Researcher: The target is a leucine-rich repeat domain-containing protein from Gammaproteobacteria.

Target sequence: MKLLDFLQQRNIPHEVAGNKVLVNGSLDLCGTQITDLPEGLNVGGFLDLCGTQITELPEGLNVGGSLYLGGTQITELPEGLNVGGSLYLGGTQITDLPEGLNVGGYLYLRGTQITELPESFSCESLYLAPENFKEVESKANCGAHSRAIFVLINKGEFYVAAGCFFDTFTKFCEAVNGIYSGDSAENYIADAQECIDKLTANLASAA

Starting minibinder: RPDFDIDNPTPIDFARVQDRVATRFGVSPDMSEEEALRLAAEISPETAEFLRRAYASPEVAEFRRNLQA

Backbone model:
Amino acid sequence: MKLLDFLQQRNIPHEVAGNKVLVNGSLDLCGTQITDLPEGLNVGGFLDLCGTQITELPEGLNVGGSLYLGGTQITELPEGLNVGGSLYLGGTQITDLPEGLNVGGYLYLRGTQITELPESFSCESLYLAPENFKEVESKANCGAHSRAIFVLINKGEFYVAAGCFFDTFTKFCEAVNGIYSGDSAENYIADAQECIDKLTANLASAA
Amino acid sequence: RPDFDIDNPTPIDFARVQDRVATRFGVSPDMSEEEALRLAAEISPETAEFLRRAYASPEVAEFRRNLQA
């Protein structure tokens, strides 16, 4: 079934300009028989493709909210994919992320076969299983909440993931010193530095 | 149907249901647990039961803690 037929059959508000389709709101296609999305599809809210038979995302896909791909046959993401909310890839056969991937919310990588991150990408928060990734180092029981943290290189800098936090080590130190003081702040920063030192050593050994 | 597993709630399905509820009722996806359960019940008993079990799930609880500042 083509998307335009589905939109018309379900009376879903949309606009067509040339060959591009605009849906100003969210689009729930979960479990439908949709097989193809038109190039330049623009969805203002979330786009849920879970359980569809879609094998590829179109070039120029823009999603203003979150994008859900679980249970599809998609094996790759188009270059220049822009997701204003969170990107959920669990339950796909995707093995690679495009360079410069831009996600406005959470980049959720659990339940995937991905083992490497691109050299540069953007997201608000990063959720993955560190033990499955090359060039990611982690430490358990860190900070006041005994959270696991992990460290990686992104955009040529060390980044720290700690709960919802994901930014450079410099920004992590600023945030920690803004919330904690004394030994609490120093120990949490030292936890992240330990991950950095381990990552640095492992990269030197692999070279 | 269902498009989520009531017996095995996952963080991804929790996020999907939150988005659907928020969109259906024109509210923020940052709903409190009480508000989410109340609104989910207006959609269906299955949606409400899924969220009730998801909120009790250790895996979803960990995911929710990662969402909080």

Modeller: Every structure and effect discussed here is a prediction, and none rests on a binding measurement.

Researcher: What does Phe63Ser do in the binder's fourth helix?

Modeller: It is predicted to be very harmful. Phe63 rests against the target's Tyr88 and Tyr108, and with serine there is no reliable bound arrangement. A small polar side chain probably cannot cover those aromatic rings.

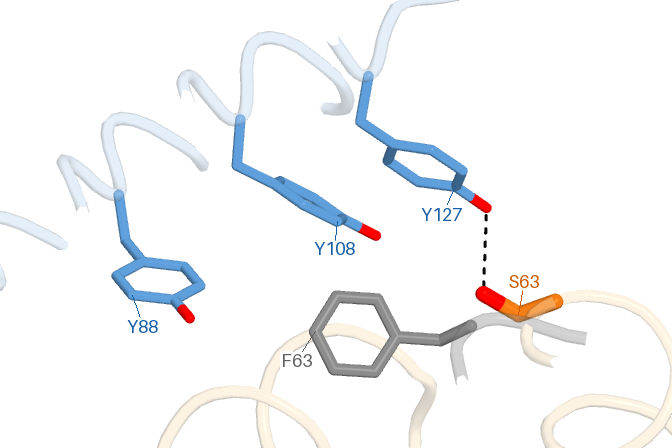
Phe63Ser near target Tyr88, Tyr108 and Tyr127, with the old side chain gray, the new one orange and target residues blue. In every panel, a dashed line is a polar contact in that particular model; the text counts only contacts that most of the models share.

Researcher: What about Arg16Glu in the first helix, with Asn66Met in the fourth?

Modeller: Predicted affinity is far lower, and the binder's placement becomes uncertain. Arg16 normally forms a salt bridge with target Asp48 and lies against Cys50 and Tyr68, while binder Asn66 has a backbone hydrogen bond to target Tyr106. Glutamate facing aspartate suggests repulsion, though the two swaps aren't separated.

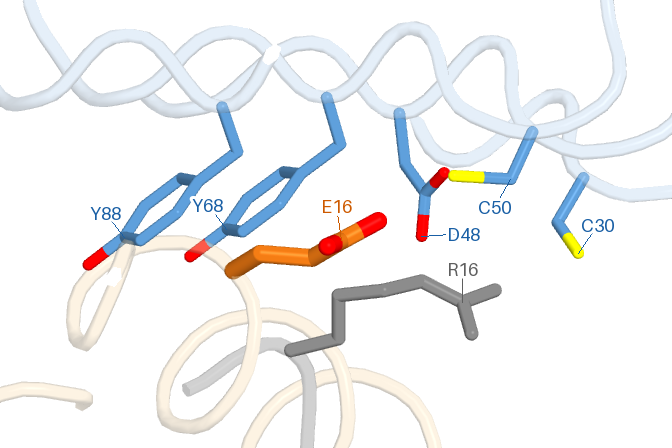
Arg16Glu overlaid on the earlier pose, near target Asp48, Cys50 and Tyr68.

Researcher: How does Phe63Leu fare?

Modeller: This swap is predicted to be helpful, and the design becomes the baseline. Leucine keeps the contact with target Tyr108, leaves Tyr88, and meets Tyr127 through packing and a backbone hydrogen bond. Binder Arg65 and Asn66 gain backbone hydrogen bonds to target Cys164 and Arg147, respectively, and binder Leu67 reaches target Phe172. Leucine may preserve the hydrophobic cover that serine lacks while letting this end of the binder settle differently.

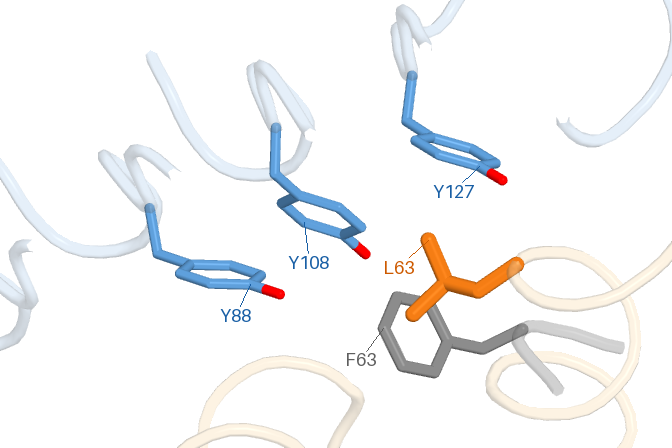
Phe63Leu beside target Tyr88, Tyr108 and Tyr127.

Researcher: Suppose Leu63Phe restores the ring, together with Asn66His.

Modeller: Predicted affinity is lower than the baseline's. The binder shifts, with Phe63 back on target Tyr88 and Tyr108, and His66 leaning on target Tyr127 instead of bonding to Arg147. Binder Arg65 loses its bond to target Cys164, and binder Leu67 leaves target Phe165 and Phe172 for Tyr106. Undoing those contacts plausibly explains the drop, and Leu63 stays.

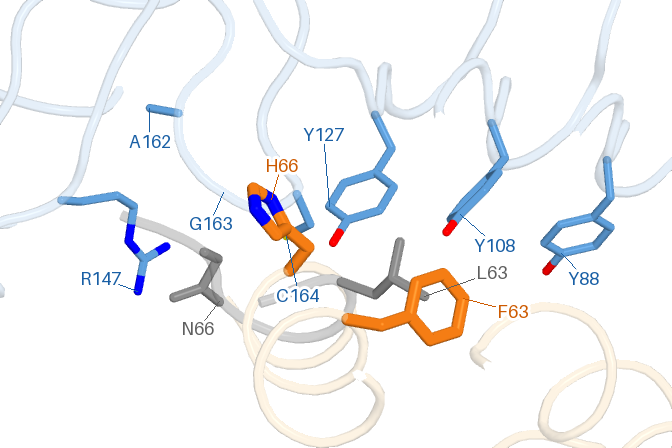
Leu63Phe and Asn66His among target Tyr88, Tyr108, Tyr127 and Arg147.

Researcher: And Ile12Leu with Arg16Met, both in the first helix?

Modeller: The pair is predicted to be very harmful, leaving no dependable model of the complex. In the baseline, Ile12 sits against target Tyr88 and Tyr108, and Arg16 pairs with target Asp48. Methionine cannot make that salt bridge, and leucine branches differently from isoleucine, so either could contribute.

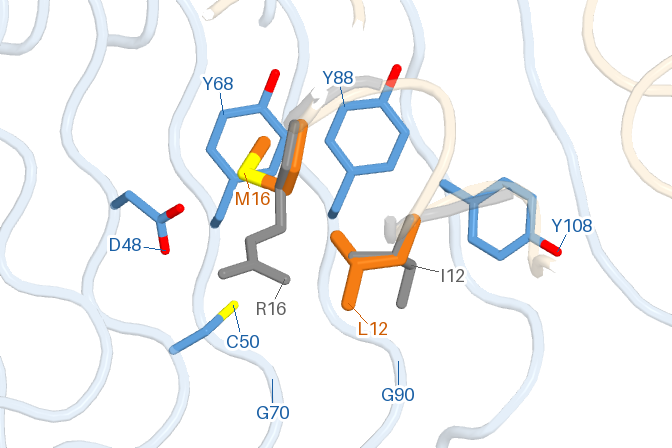
Ile12Leu and Arg16Met overlaid on the earlier pose, near target Asp48, Tyr88 and Tyr108.

Researcher: What happens with Gln68His, in the binder's tail?

Modeller: Predicted affinity is much lower. Gln68 makes a backbone hydrogen bond to target His145 and touches Ile179, whereas the histidine design has no clear position on the target. A stiff ring may fit this arrangement of the tail poorly, but the contacts don't account for so large an effect.

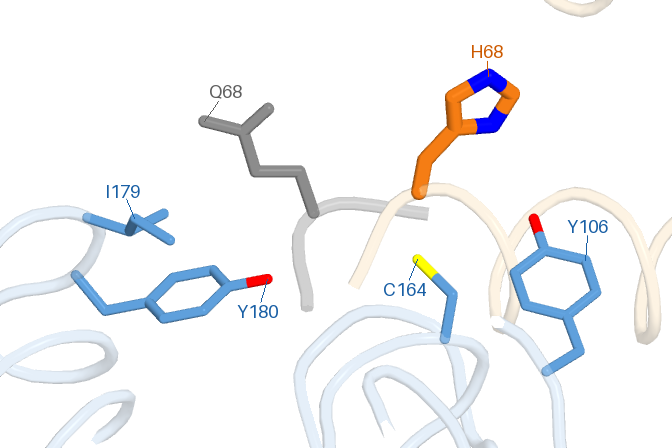
Gln68His overlaid on the earlier pose, near target Cys164, Ile179 and Tyr180.

Researcher: How about Arg1Ile, Glu62Asp, Leu67Trp and Gln68Leu together?

Modeller: They are predicted to be harmless but bring no gain, so the baseline stands. Leu67 occupies a hydrophobic target patch formed by Phe165, Phe172, Ala175, Ile179 and Tyr188, with a backbone hydrogen bond to Tyr180. Tryptophan sits on target Ala162 instead, while binder Leu68 takes over the Phe172, Tyr188 and Tyr180 contacts, perhaps compensating. At the binder's N-terminus, Ile1 lacks arginine's bond to the backbone of target Cys30. Binder position 62 only grazes the target either way.

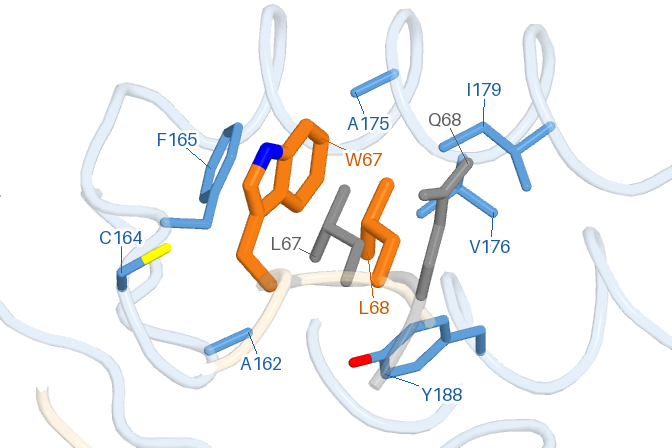
Leu67Trp and Gln68Leu near target Ala162, Phe165, Ile179 and Tyr188.

Researcher: What do Arg20Tyr and Leu67Ile give?

Modeller: Far lower predicted affinity, with no trustworthy bound structure. Tyrosine cannot replace the salt bridges from Arg20, in the first helix, to target Asp28 and Asp48. Isoleucine branches close to the backbone and may suit the fourth helix or the hydrophobic patch less well. Their separate costs are unknown.

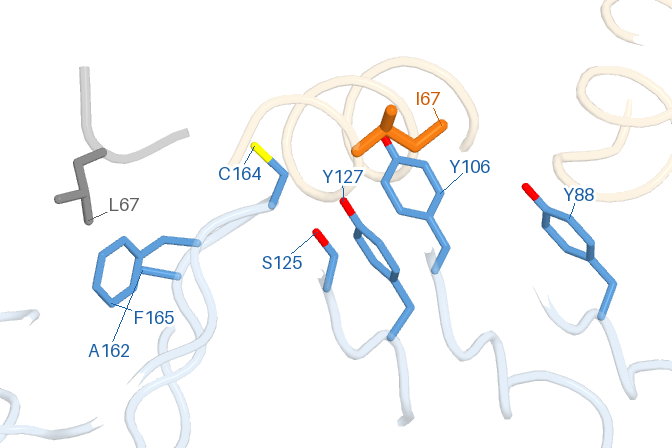
Leu67Ile overlaid on the earlier pose, near target Tyr106, Ala162 and Phe165.

Researcher: And the combination of Arg1Met, Asp19Glu, Arg65Asn and Gln68Ile?

Modeller: It is predicted to be harmful, even though Ile68 nestles into the target's hydrophobic patch. Glu19 keeps a hydrogen bond to target Tyr68 but stops packing against it, Asn65 retains the backbone bond to target Cys164, and Met1 makes no lasting contact. Binder Ala15 and Asn66 lose their backbone bonds to target Tyr68 and Arg147, and binder Leu67 leaves target Phe165. Those losses may outweigh the new packing.

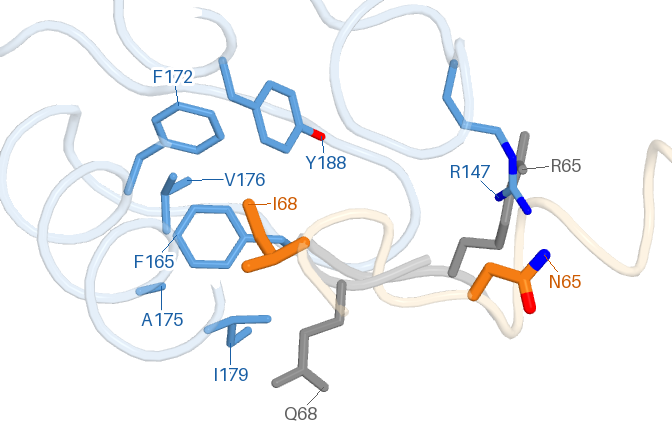
Gln68Ile and Arg65Asn near target Arg147, Phe165 and Phe172, with the old binder overlaid on the new pose.

Researcher: What about Thr23Asp, Asn66His, Leu67Arg and Ala69Phe?

Modeller: Predicted affinity is higher, and all four enter the baseline. The binder shifts, and its terminal residue, hardly in contact as alanine, now packs against target Ala162, Phe165, Phe172, Ala175, Val176 and Ile179, with a backbone hydrogen bond to Tyr188. Arg67 vacates that patch, and His66 trades the bond to target Arg147 for packing on Cys164. In the first helix, Asp23 hydrogen-bonds to target Ser26 and rests on Phe46, both of which threonine only brushes. A large ring filling the patch is an appealing explanation, but no swap is isolated.

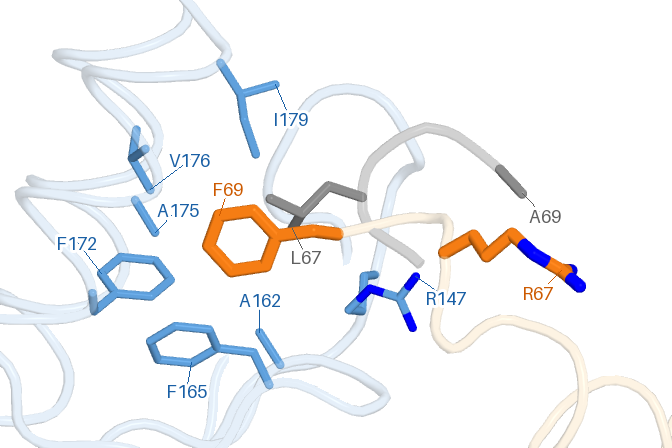
Ala69Phe and Leu67Arg near target Phe165, Phe172 and Ile179, with the old binder overlaid on the new pose.

Researcher: From there, what does Ile12Lys do?

Modeller: The swap is predicted to be harmful. Isoleucine covers target Tyr88, Gly90 and Tyr108, while lysine touches only Gly70. New hydrogen bonds from the binder's fourth helix apparently don't make up for that. This aromatic surface seems to prefer a compact hydrophobic group to a long charged one.

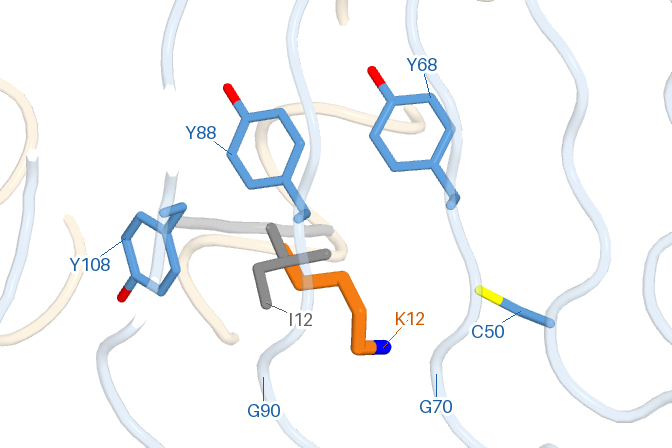
Ile12Lys beside target Gly70, Tyr88, Gly90 and Tyr108.

Researcher: How does a design with Ala15Leu, Arg16His, Asp23Pro and Phe69Asp compare?

Modeller: Its predicted affinity is far lower, and no convincing complex emerges. Leucine may crowd the spot where Ala15 meets target Tyr68 and Tyr88. Histidine is a poor salt-bridge partner for target Asp48, and proline could distort the helix while forfeiting the bond to target Ser26. Aspartate puts a charge where Phe69 fills the hydrophobic patch. Any of these might matter.

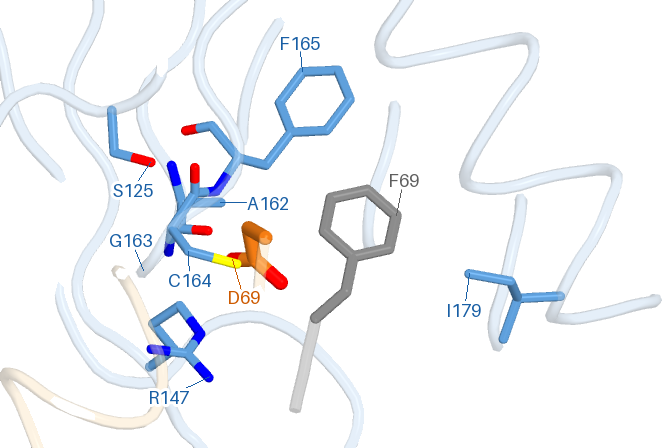
Phe69Asp overlaid on the earlier pose, near target Ala162, Phe165 and Ile179.

Researcher: What does Gln68His do on the present baseline?

Modeller: Here it is predicted to be harmless, with about the same modelled affinity, and glutamine stays. Histidine keeps the backbone hydrogen bond to target Arg147 but gives up packing on His145. Binder position 68 no longer lies against target Ile179 in this baseline, which may be why a previously costly swap is tolerated.

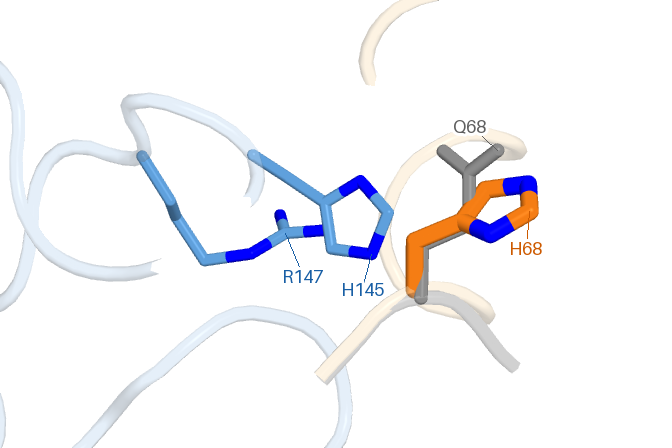
Gln68His beside target His145 and Arg147.

Researcher: And Ile12Arg paired with Arg16Leu?

Modeller: Together they are predicted to be very harmful. Arg12 touches target Cys50 and Tyr88 but loses Gly90 and Tyr108. Leu16 lies against target Asp48 and Tyr68 with no charge to offer. The relocated arginine doesn't restore the salt bridge, so both positions seem less well matched.

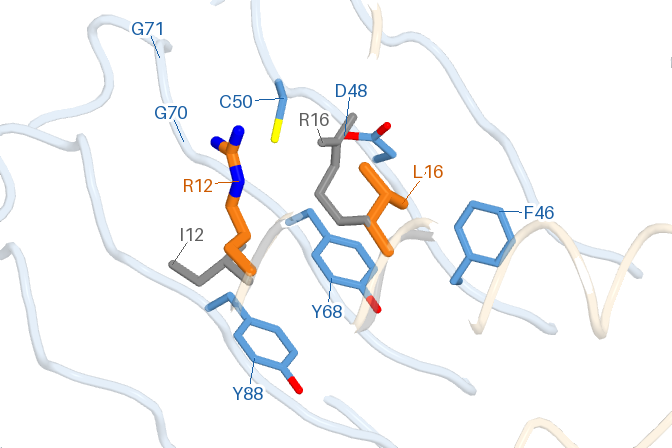
Ile12Arg and Arg16Leu among target Asp48, Cys50, Tyr68 and Tyr88.

Researcher: What comes of Leu63Phe with Gln68Glu?

Modeller: Predicted affinity is higher, making this the baseline. Phe63 meets the same target residues as leucine: Tyr106, Tyr108 and Tyr127. Glu68 keeps the backbone bond to target Arg147, drops His145 and pairs its backbone with that of Cys164, while binder His66 gains a hydrogen bond to target Tyr106. The ring may suit the tyrosines now that the tail sits differently. A negative charge near Arg147 could also help, though no salt bridge appears, and neither swap can take sole credit.

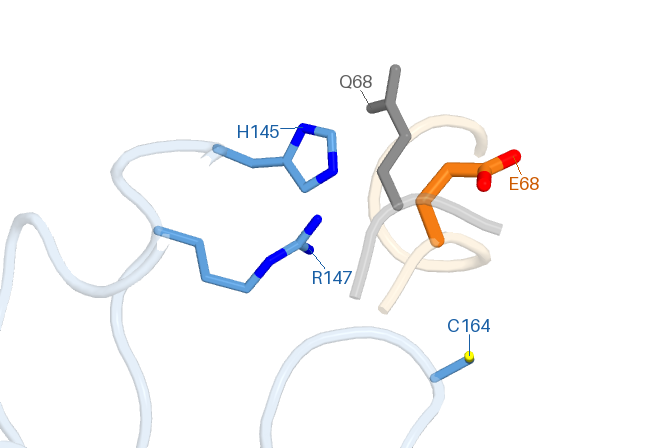
Gln68Glu beside target His145, Arg147 and Cys164.

Researcher: How about Arg16Pro, Phe63Arg, Glu68Asp and Phe69Tyr?

Modeller: That set is predicted to be very harmful, and the binder cannot be placed with confidence. Proline removes the salt bridge to target Asp48 and probably disrupts the first helix. Arg63 brings charge to the target's tyrosines, Asp68 shortens a side chain near target Arg147, and Tyr69 adds a hydroxyl at the hydrophobic patch. The subtler swaps can't be judged in such company.

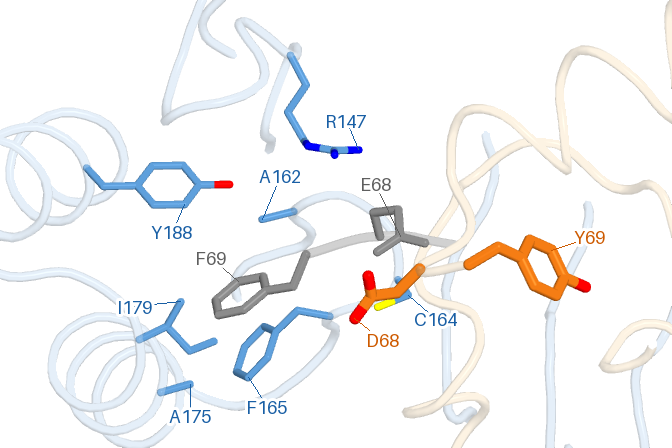
Phe69Tyr and Glu68Asp overlaid on the earlier pose, near target Arg147, Phe165 and Ile179.

Researcher: And His66Asn with Glu68Gln?

Modeller: Predicted affinity is lower, so neither is kept. Asn66 still contacts target Tyr127 and Cys164 and adds a hydrogen bond to Arg147, but lacks histidine's packing and hydrogen bonds with Tyr106 and Gly163. Gln68 loses its backbone pairing with target Cys164. Since Phe63 is unchanged, His66, Glu68 or both appear to contribute in their own right.

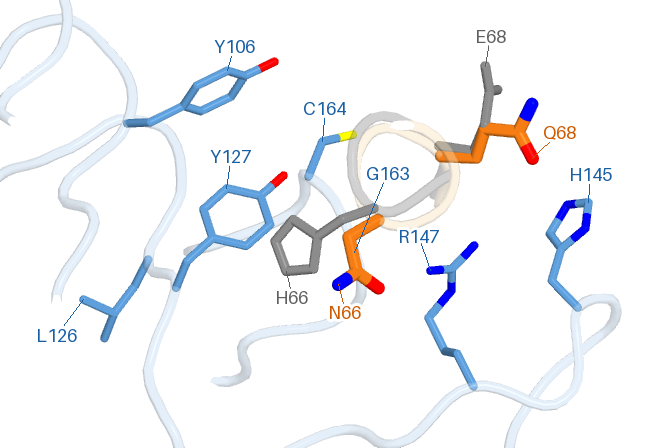
His66Asn and Glu68Gln among target Tyr106, Tyr127, Arg147, Gly163 and Cys164.

Researcher: Which design is best overall?

Modeller: The one carrying Thr23Asp, Asn66His, Leu67Arg, Gln68Glu and Ala69Phe, with position 63 back at phenylalanine. Its predicted affinity is far higher than the starting binder's, and its interface is modelled with confidence.

Final sequence: RPDFDIDNPTPIDFARVQDRVADRFGVSPDMSEEEALRLAAEISPETAEFLRRAYASPEVAEFRRHREF

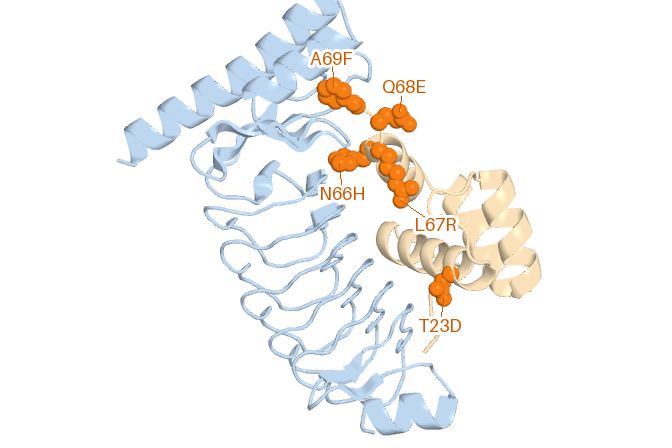
The final complex, with the target pale blue, the binder pale orange and side chains that differ from the start as orange spheres.

Researcher: So what does this target want from a binder?

Modeller: On the binder's first helix, the predictions favor arginines at 16 and 20, facing the target's acidic Asp48 and Asp28. Compact hydrophobic Ile12 and Ala15, along with Pro11, cover target tyrosines, while binder Asp19 and Asp23 hydrogen-bond to target Tyr68 and Ser26.

At the binder's other end, they favor leucine or phenylalanine at 63, depending on its neighbors, and His66 with Glu68 for hydrogen bonds around target Tyr106, Arg147 and Cys164. They also favor a large hydrophobic side chain in the target patch around Phe165, Phe172 and Ile179. Binder positions 67, 68 and 69 can each reach it, and the best design uses Phe69.

They argue against a small polar residue at binder position 63, a positive charge at 12, and filling the patch at the expense of hydrogen bonds elsewhere. Every design that replaces binder Arg16 or Arg20 has far lower predicted affinity, although each also carries other swaps.